Side-chain changes in a minibinder against Mycoplasma dihydroxyacetone kinase

The target was dihydroxyacetone kinase from Mycoplasma sp. NEAQ87857, possibly just one domain of it. The site was a mostly helical surface with hydrophobic side chains bordered by polar and charged ones.

Target sequence: MRYLMVNIMIVSHSYHLAKGLAKLLEDVKTTNVFIIDYSGGLDVETIGTDYVDINTKVNNLLTANNNDLIIICDLGSSIMTSEMVIDGLDLNNQQRVMIAKTPFVEGGFVAVGLSSVCDTVADLYMKMVEQLPIIK

Starting binder, 92 residues: MSEFFSEEDLEELISILRILLSDLEESVDEHEKYGTSILDAIVDIATLMALYFENGSGGSGGEEFSREYRSFKEVVQRFFRHIQEHARRRSQ

Predicted complex (target, then binder):
């Protein structure tokens, strides 16, 4: 039986951290049925989070296919910005998105490993926490 | 014009990567406690590979690094299969 999958959004204060993790995860990914995207920094050289970039990419991921979406964040303000993006989605899309309360790099690897066996983001997150310590 | 790090530095880093990859492969094959310890090792190896790539610019050891990176990807994918199988058993 074919599973519905979960897309992955990598959000960081650093452009290089977000891009580096996303590219490595893309390279170890064995299927093209889910999508990985990333946002980091205000620009390549400036630490911060870019609400507009995150919002654009989250909406693109939610419309690219029927997959749910998990957001992997490095630090607190990446979480807060991602929460603001989620709050701006309609209620149906809000139910399709979660922010993982997991370590950043470890969460990325486990999400890539488990997405293909999960139908919803809630199921994915439940299975991820069996492999990872919960943070905050 | 880029400058190489010494060939000795790059060879030492590849030697360290080989040891860590061998340890990771053994841990995955023995089905040791999945989660934090194996993920920590994956992250450590990924970090050292990123360091090699950034500091070995134009690297003369590119063939050896490519082989070690391919091994890393294969071990990570075996780890993925183990956690997927565990997740399926929990769902049943």
């Amino acid at each position: 039986m074919r599973y519905l999958m979960v897309n992955i959004m990598i959000v960081s204060h650093s452009y290089h951290l977000a891009k580096g993790l996303a590219k490595l995860l893309e390279d170890v990914k064995t299927t093209n049925v889910f999508i990985i995207d990333y946002s980091g920094g205000l620009d390549v050289e400036t630490i911060g989070t870019d609400y507009v970039d995150i919002n654009t990419k989250v909406n693109n991921l939610l419309t690219a296919n029927n997959n749910d979406l998990i957001i992997i964040c490095d630090l607190g303000s990446s979480i807060m910005t991602s929460e603001m993006v989620i709050d701006g989605l309609d209620l149906n899309n809000q139910q399709r998105v979660m922010i993982a309360k997991t370590p950043f790099v470890e969460g990325g690897f486990v999400a890539v490993g488990l997405s293909s066996v999960c139908d919803t983001v809630a199921d994915l997150y439940m299975k991820m926490v069996e492999q990872l310590p919960i943070i905050k | 014009m880029s400058e190489f790090f010494s060939e000795e530095d790059l060879e030492e880093l590849i030697s360290i990567l080989r040891i860590l990859l061998s340890d990771l492969e053994e841990s995955v094959d023995e089905h040791e406690k999945y989660g934090t310890s194996i993920l920590d090792a994956i992250v450590d190896i990924a970090t050292l590979m990123a360091l090699y790539f950034e500091n070995g610019s134009g690297g003369s050891g590119g063939e050896e690094f490519s082989r070690e990176y391919r091994s890393f990807k294969e071990v990570v994918q075996r780890f993925f299969r183990h956690i997927q199988e565990h997740a399926r058993r929990r769902s049943q």

The structures and effects described here are predictions from a structural model, plausible but never measured.

The starting binder met the target with its second and third helices. Helix 2 laid L39, I42 and V43 against the target's V105, E106, F109, V110 and L132. Helix 3 ran from Y69, beside the target's L24 and D27, to R90, which formed a salt bridge with the target's E130. Each round made substitutions in the running best, initially this design, and was compared with it.

Round 1. With F80M and Q84L, the complex was predicted to form far less readily. The binder's F80 had rested on the target's V28, F109, V112 and G113, while Q84 hydrogen-bonded to the backbone of target G113. The variant had no reliable placement. Methionine lacks the broad ring and leucine cannot make that bond, so either loss could have mattered. The starting design was kept.

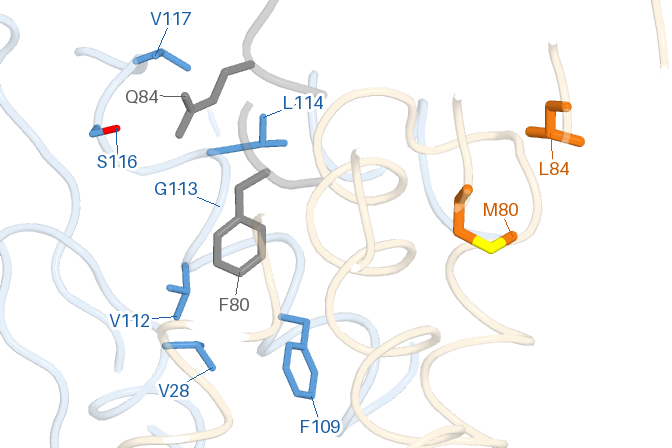
F80M and Q84L on the earlier pose near target V28, F109 and G113, with old side chains gray, new ones orange and target residues blue. Throughout, dashed lines are the polar contacts of just the one model drawn; the discussion ignores those that don't recur across predictions.

Round 2. Once V43A, I83L and A87V were engineered in, the target was expected to find the binder a tighter partner. Binder A43 and L83 kept their predecessors' neighbors, target V105 and E106 for the first and L114 and Q131 for the second. V87 added target L114 to the existing contact with K127. Elsewhere, binder A46 reached target F109 and Q77 packed against target V28, while S91 lost its hydrogen bond to target K127. Closer hydrophobic packing probably outweighed that loss, though no single substitution could be credited. This became the running best.

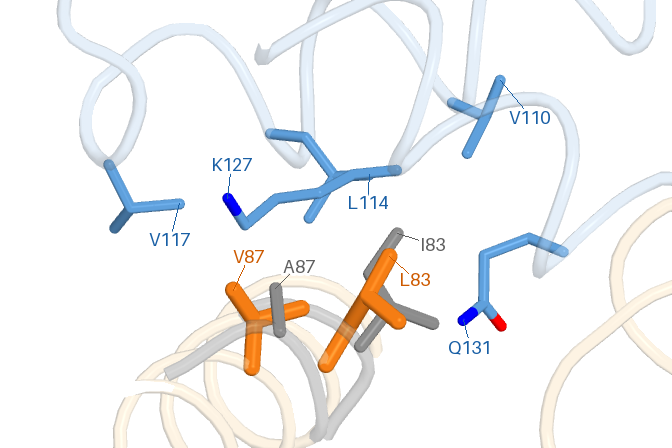
I83L and A87V beside target L114, K127 and Q131.

Round 3. The variant carrying L39F, A43M and A46L was predicted to bind far more loosely. In helix 2, L39 had touched the target's E106, V110, Q131 and L132, A43 its V105 and E106, and A46 its F109. All three side chains grew, and no dependable pose emerged, suggesting that this face had little spare room. The variant was dropped.

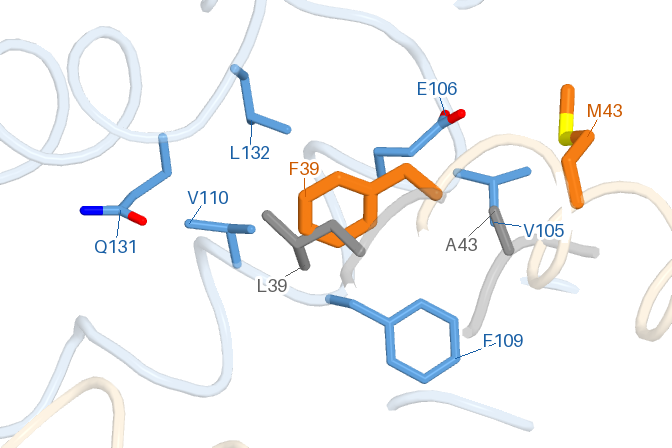
L39F and A43M near target V105, E106, V110 and L132.

Round 4. G35E and A43N made the binder much worse at binding in the model. Its G35 had made a backbone hydrogen bond to the target's Q131, and A43 had sat against target V105 and E106. With no trustworthy pose, the cause stayed open: glutamate may have disturbed the backbone contact, or asparagine may have crowded a close fit. Neither was retained.

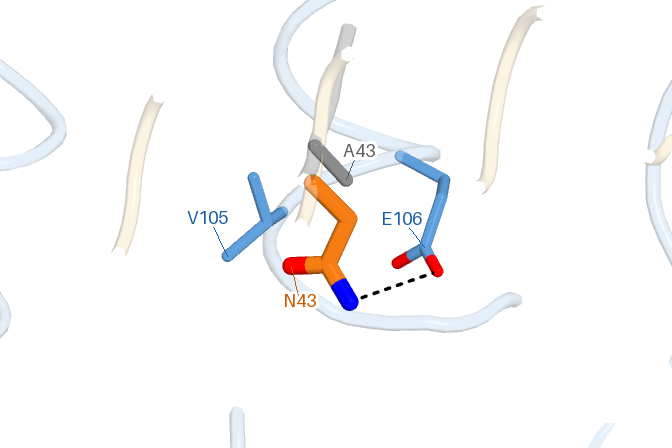
A43N beside target V105 and E106.

Round 5. Predicted binding with A50I and F53M improved. Neither binder position had been in steady contact before. Now I50 packed against the target's G20, L21 and L24, and M53 also met L24, although binder Q77 lost its packing on target V28. A glycine leaves a hollow on a helix surface, and covering it and the adjacent leucines with hydrophobic side chains plausibly explained the gain. Both were carried forward.

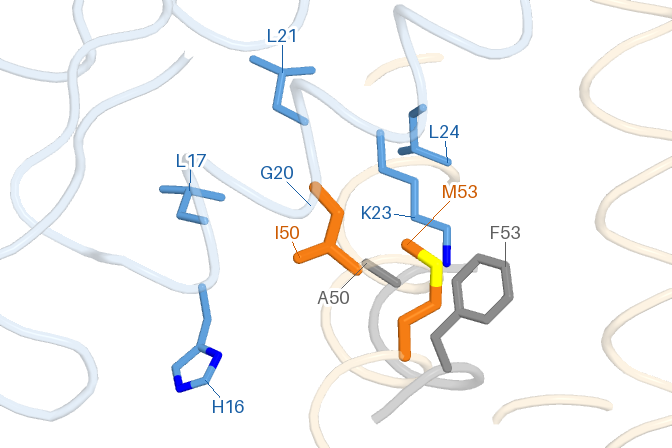
A50I and F53M against target G20, L21 and L24.

Round 6. After Y34W, I50L and F80Y, the modelled complex formed less readily. The binder adopted a different pose, in which W34, from a previously unengaged position, covered the target's L17, G20, L21 and L24. L50 and Y80 made no steady contact, so two hydrophobic anchors had been exchanged for one. Which substitution drove the shift was unclear, and the round 5 design stood.

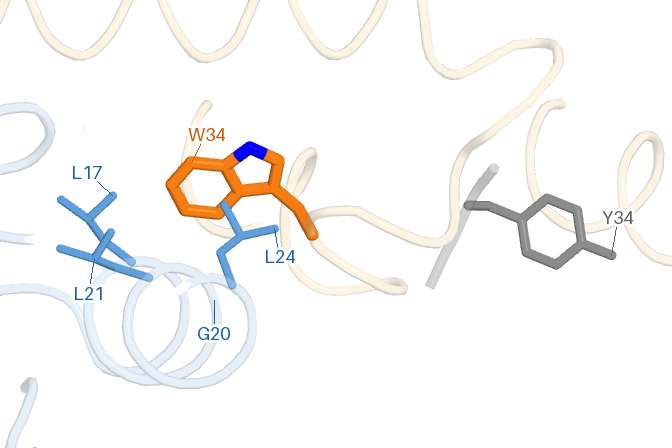
Y34W near target L17, G20, L21 and L24, with the old binder laid onto the new pose.

Round 7. With E54Q and R88K, the target was predicted to find the binder an essentially unchanged partner. Binder Q54 lay against target H16 as glutamate had, suggesting that the charge was dispensable. K88 packed on target V117, which arginine had only grazed, and Q77 regained target V28. The running best was left alone.

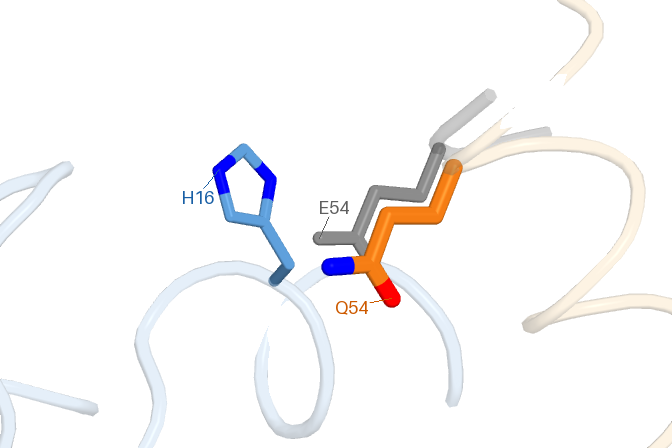
E54Q beside target H16.

Round 8. With T36E and K73V in place, the binder was expected to hold the target far more loosely. Its T36 had only brushed target Q131, and K73 had lain across target D27 and V28. The variant could not be placed with confidence. It added a negative charge and removed a positive one opposite a surface bearing several acids, which may have been unfavorable in combination. It was set aside.

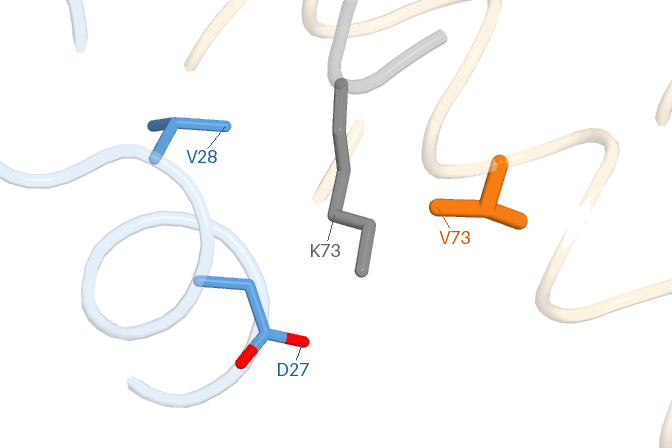
K73V near target D27 and V28, laid onto the earlier pose.

Round 9. A46R, I50Q and Y69M left the binder far worse in predicted binding. Its A46 had faced target F109, I50 had covered target G20, L21 and L24, and Y69 had packed on target L24 and D27 while hydrogen-bonding to the latter. No credible pose remained. Polar groups aimed at hydrophobic surface and the loss of the tyrosine hydroxyl were both plausible causes. None was kept.

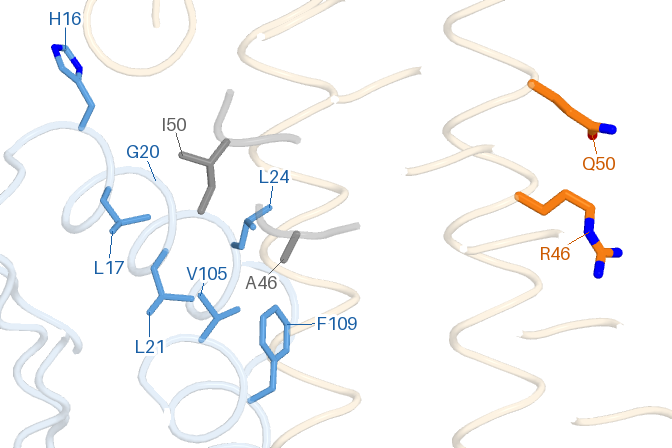
I50Q and A46R near target G20, L21, L24 and F109, laid onto the earlier pose.

Round 10. Computed binding with L39F, V76G and S91A worsened sharply. Binder L39 had packed against target V110 and L132, and V76 against target V28 and F109, while S91 scarcely reached target K127. The model found no settled arrangement. Glycine removes packing and tends to destabilize helices, but L39F, also present in round 3, was a suspect too. The running best stayed.

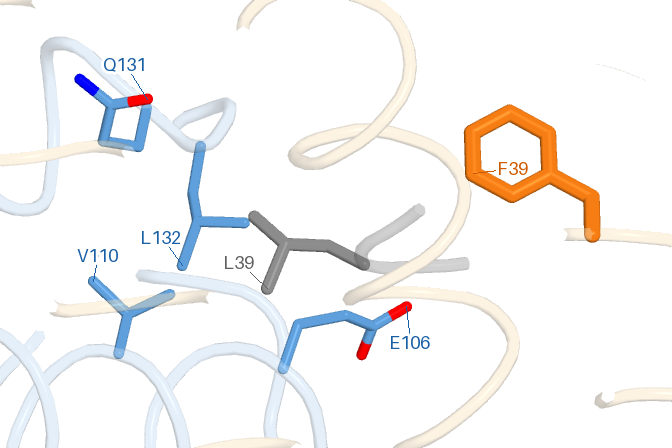
L39F near target V110 and L132, laid onto the earlier pose.

Round 11. Given E54D, Y69E and R88M, the complex was expected to form far less readily. Binder E54 had touched target H16, R88 had skimmed target V117, and Y69 had bonded to target D27. Replacing that hydrogen-bonding ring with an acid may have introduced repulsion, although the variant's pose was too uncertain to tell. It was not adopted.

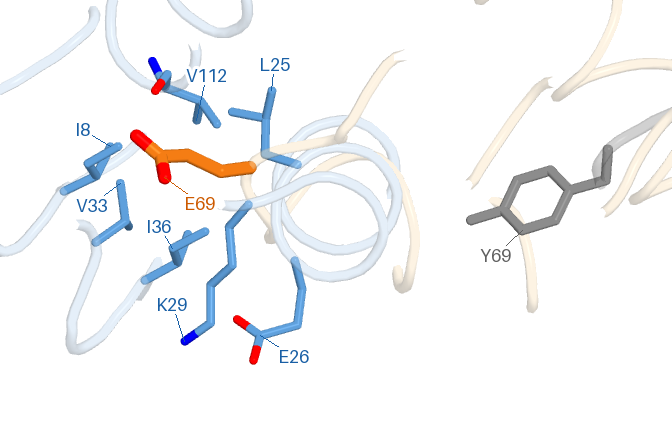
Y69E laid onto the earlier pose, with target L25, E26 and K29 among the residues drawn.

Round 12. I42Y, E54F and K73W made the binder a much looser partner for the target in the prediction. The original side chains had met target F109, H16, and the D27 and V28 pair, respectively. Three aromatic rings may have been too bulky for these occupied spaces, and no reliable complex was obtained. The variant was discarded.

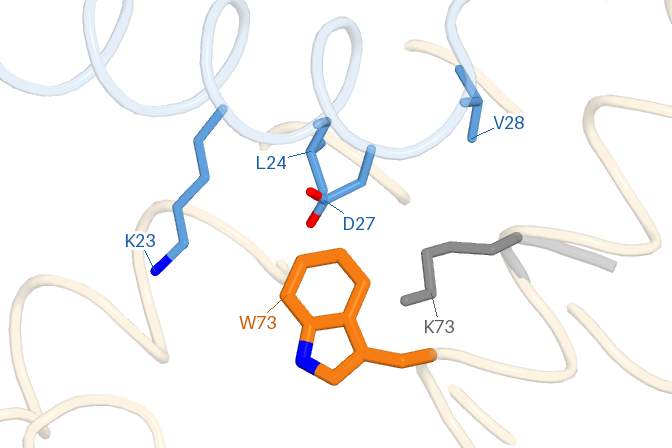
K73W near target L24, D27 and V28, laid onto the earlier pose.

Round 13. Once E54A and K73A were introduced, the binder was predicted to bind far more loosely. Alanine would offer little of the surface that binder E54 had presented to target H16, or K73 to target D27 and V28. Lost packing was a reasonable inference, but without a dependable pose it could not be assigned to either position. The round 5 design remained the running best.

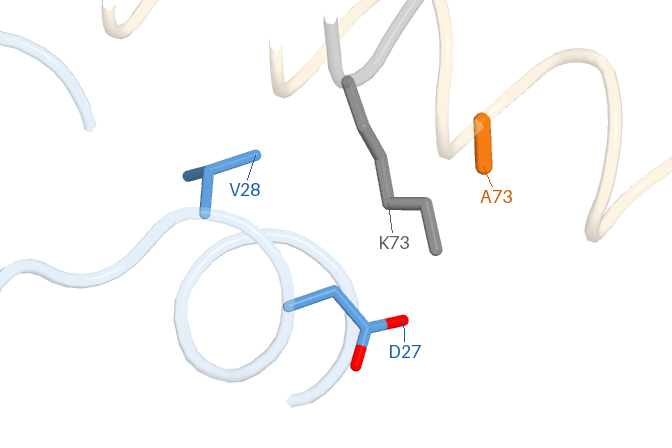
K73A near target D27 and V28, laid onto the earlier pose.

Round 14. S27A, K73V and F79W made the binder better at binding in the model. Its V73 kept the lysine's contacts with target D27 and V28, W79 came just within reach of target V110, and Q77 again packed on target V28. Binder A27, in helix 1, made no steady contact. These small differences did not clearly explain the gain, which may have involved the binder's own packing. They did show that position 73 needed no positive charge here, turning suspicion for round 8 toward T36E. This became the running best.

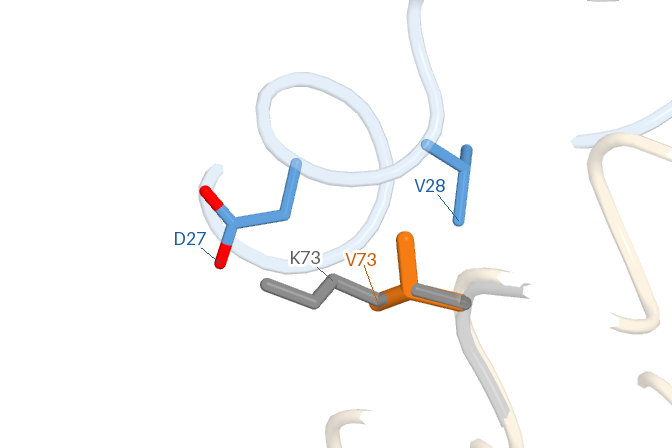
K73V against target D27 and V28.

Round 15. Predicted binding with E54S and Y69N fell steeply. Both binder side chains were shortened, one facing target H16 and the other target L24 and D27, and no convincing pose was found. Asparagine can donate a hydrogen bond but probably lacked the tyrosine's reach and packing surface. The round 14 design was retained.

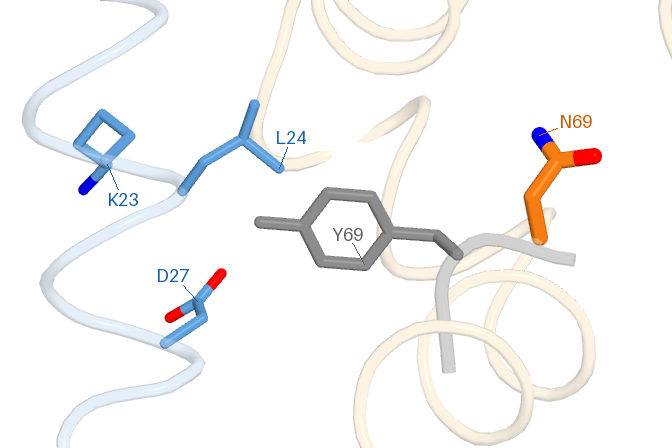
Y69N near target K23, L24 and D27, laid onto the earlier pose.

Round 16. With Y52F, V76I and Q77K, the complex was predicted to form about as readily. Binder position 52 stayed out of steady contact, and I76 met target V28 and F109 as valine had. K77 kept its packing on target V28 and T30 but lost glutamine's hydrogen bonds to the backbone of target D27 and V28. Binder I50 additionally reached target L17. Small gains and losses may have cancelled, and nothing was carried forward.

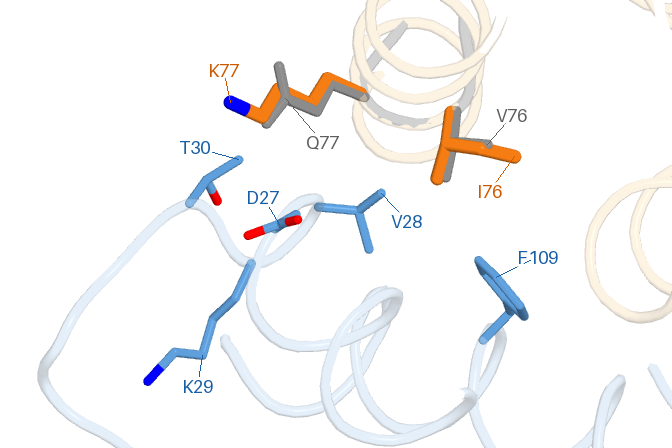
Q77K and V76I near target V28, T30 and F109.

Round 17. Engineered with A43M, F80A and R88Y, the binder was expected to be a far looser partner. F80A removed the ring covering target V28, F109, V112 and G113, while A43M added bulk against target V105 and E106. Binder R88 had been marginal at target V117. No firm pose emerged, plausibly because a cavity opened in one place while another became crowded. The running best was unchanged.

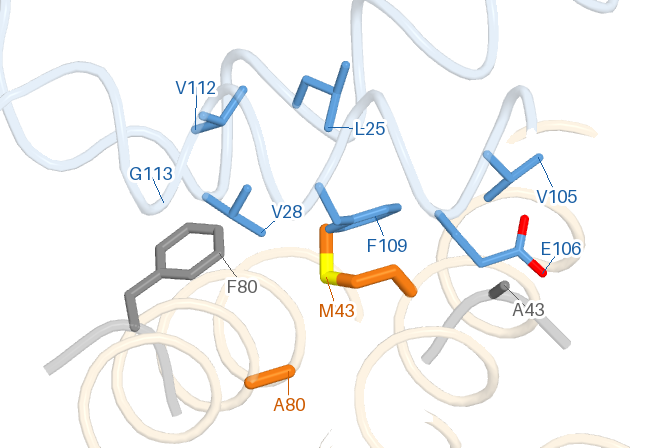
F80A and A43M near target V28, V105, E106 and F109, laid onto the earlier pose.

Round 18. The A43S, E54T and R90M variant was predicted to bind about as before. Binder S43 kept its contacts with target V105 and E106 and added a hydrogen bond to E106. T54 still met target H16, M90 gave up a faint contact with target E130, and M53 reached target K23. Serine's small size probably let it fit, but the set brought no clear benefit and was not kept.

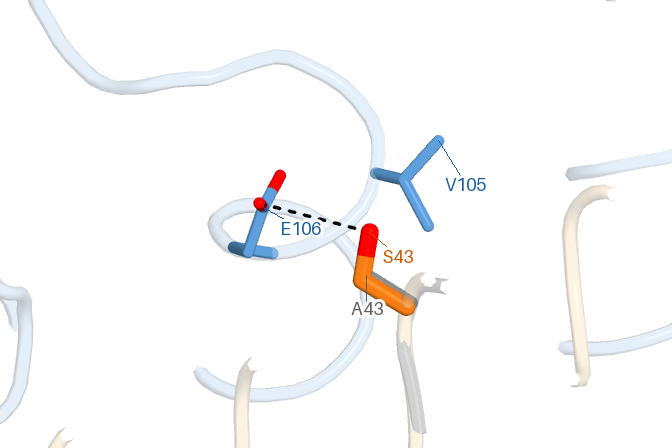
A43S beside target V105 and E106.

Round 19. A46M, L83T and V87Y made computed binding far worse. Binder M46 extended from target F109 to L24 and V105. Y87 added target V117 and hydrogen bonds to target E130 and Q131, and S91 bonded to target Y3. However, T83 lost target Q131 and only grazed L114, binder F72 left target F109, and L39 traded target E106 for F109. The new contacts apparently could not compensate for disturbed hydrophobic packing, and the variant was dropped.

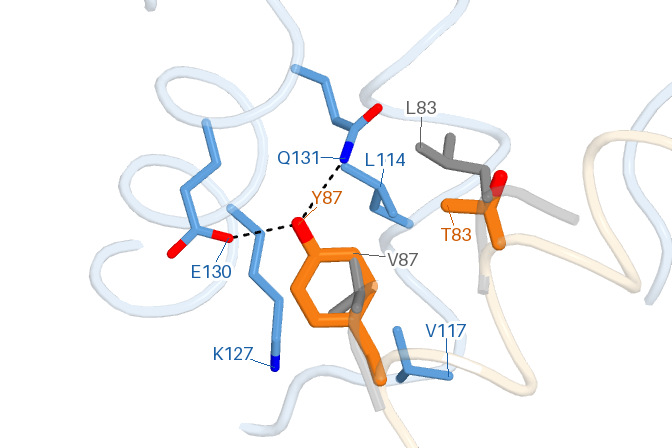
V87Y and L83T near target L114, K127, E130 and Q131.

The best design overall came from round 14 and carried S27A, V43A, A50I, F53M, K73V, F79W, I83L and A87V. It was predicted to bind far better than the start, with a confidently modelled interface.

Final binder: MSEFFSEEDLEELISILRILLSDLEEAVDEHEKYGTSILDAIADIATLMILYMENGSGGSGGEEFSREYRSFVEVVQRWFRHLQEHVRRRSQ

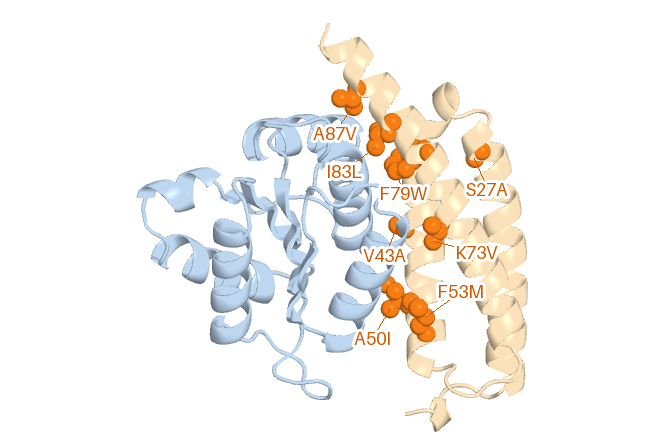
The whole final complex, with the target pale blue, the binder pale orange and side chains that differ from the start as orange spheres.

The predictions favored a continuous hydrophobic face over the target's L24, V28, F109 and L114, though substitutions always came in groups and individual preferences remained inferences. On binder helix 3, that meant phenylalanines at 72 and 80, valine at 73, valine or isoleucine at 76, leucine at 83 and valine at 87. On helix 2, it meant L39 and I42, small residues at 43 and 46, and I50 over the target's G20, L21 and L24, accompanied by M53.

At the margins, the favored design kept binder Y69 hydrogen-bonded to target D27 and Q84 to the backbone of target G113 and to S116. Binder position 54 accepted glutamate, glutamine or threonine against target H16, and position 77 glutamine or lysine. The predictions argued against replacing the binder's Y69 or F80, enlarging the residues at 39, 42 or 46, putting methionine or asparagine at 43, stripping the side chain at 76, making 50 or 83 polar, and adding acids at 35 or 36.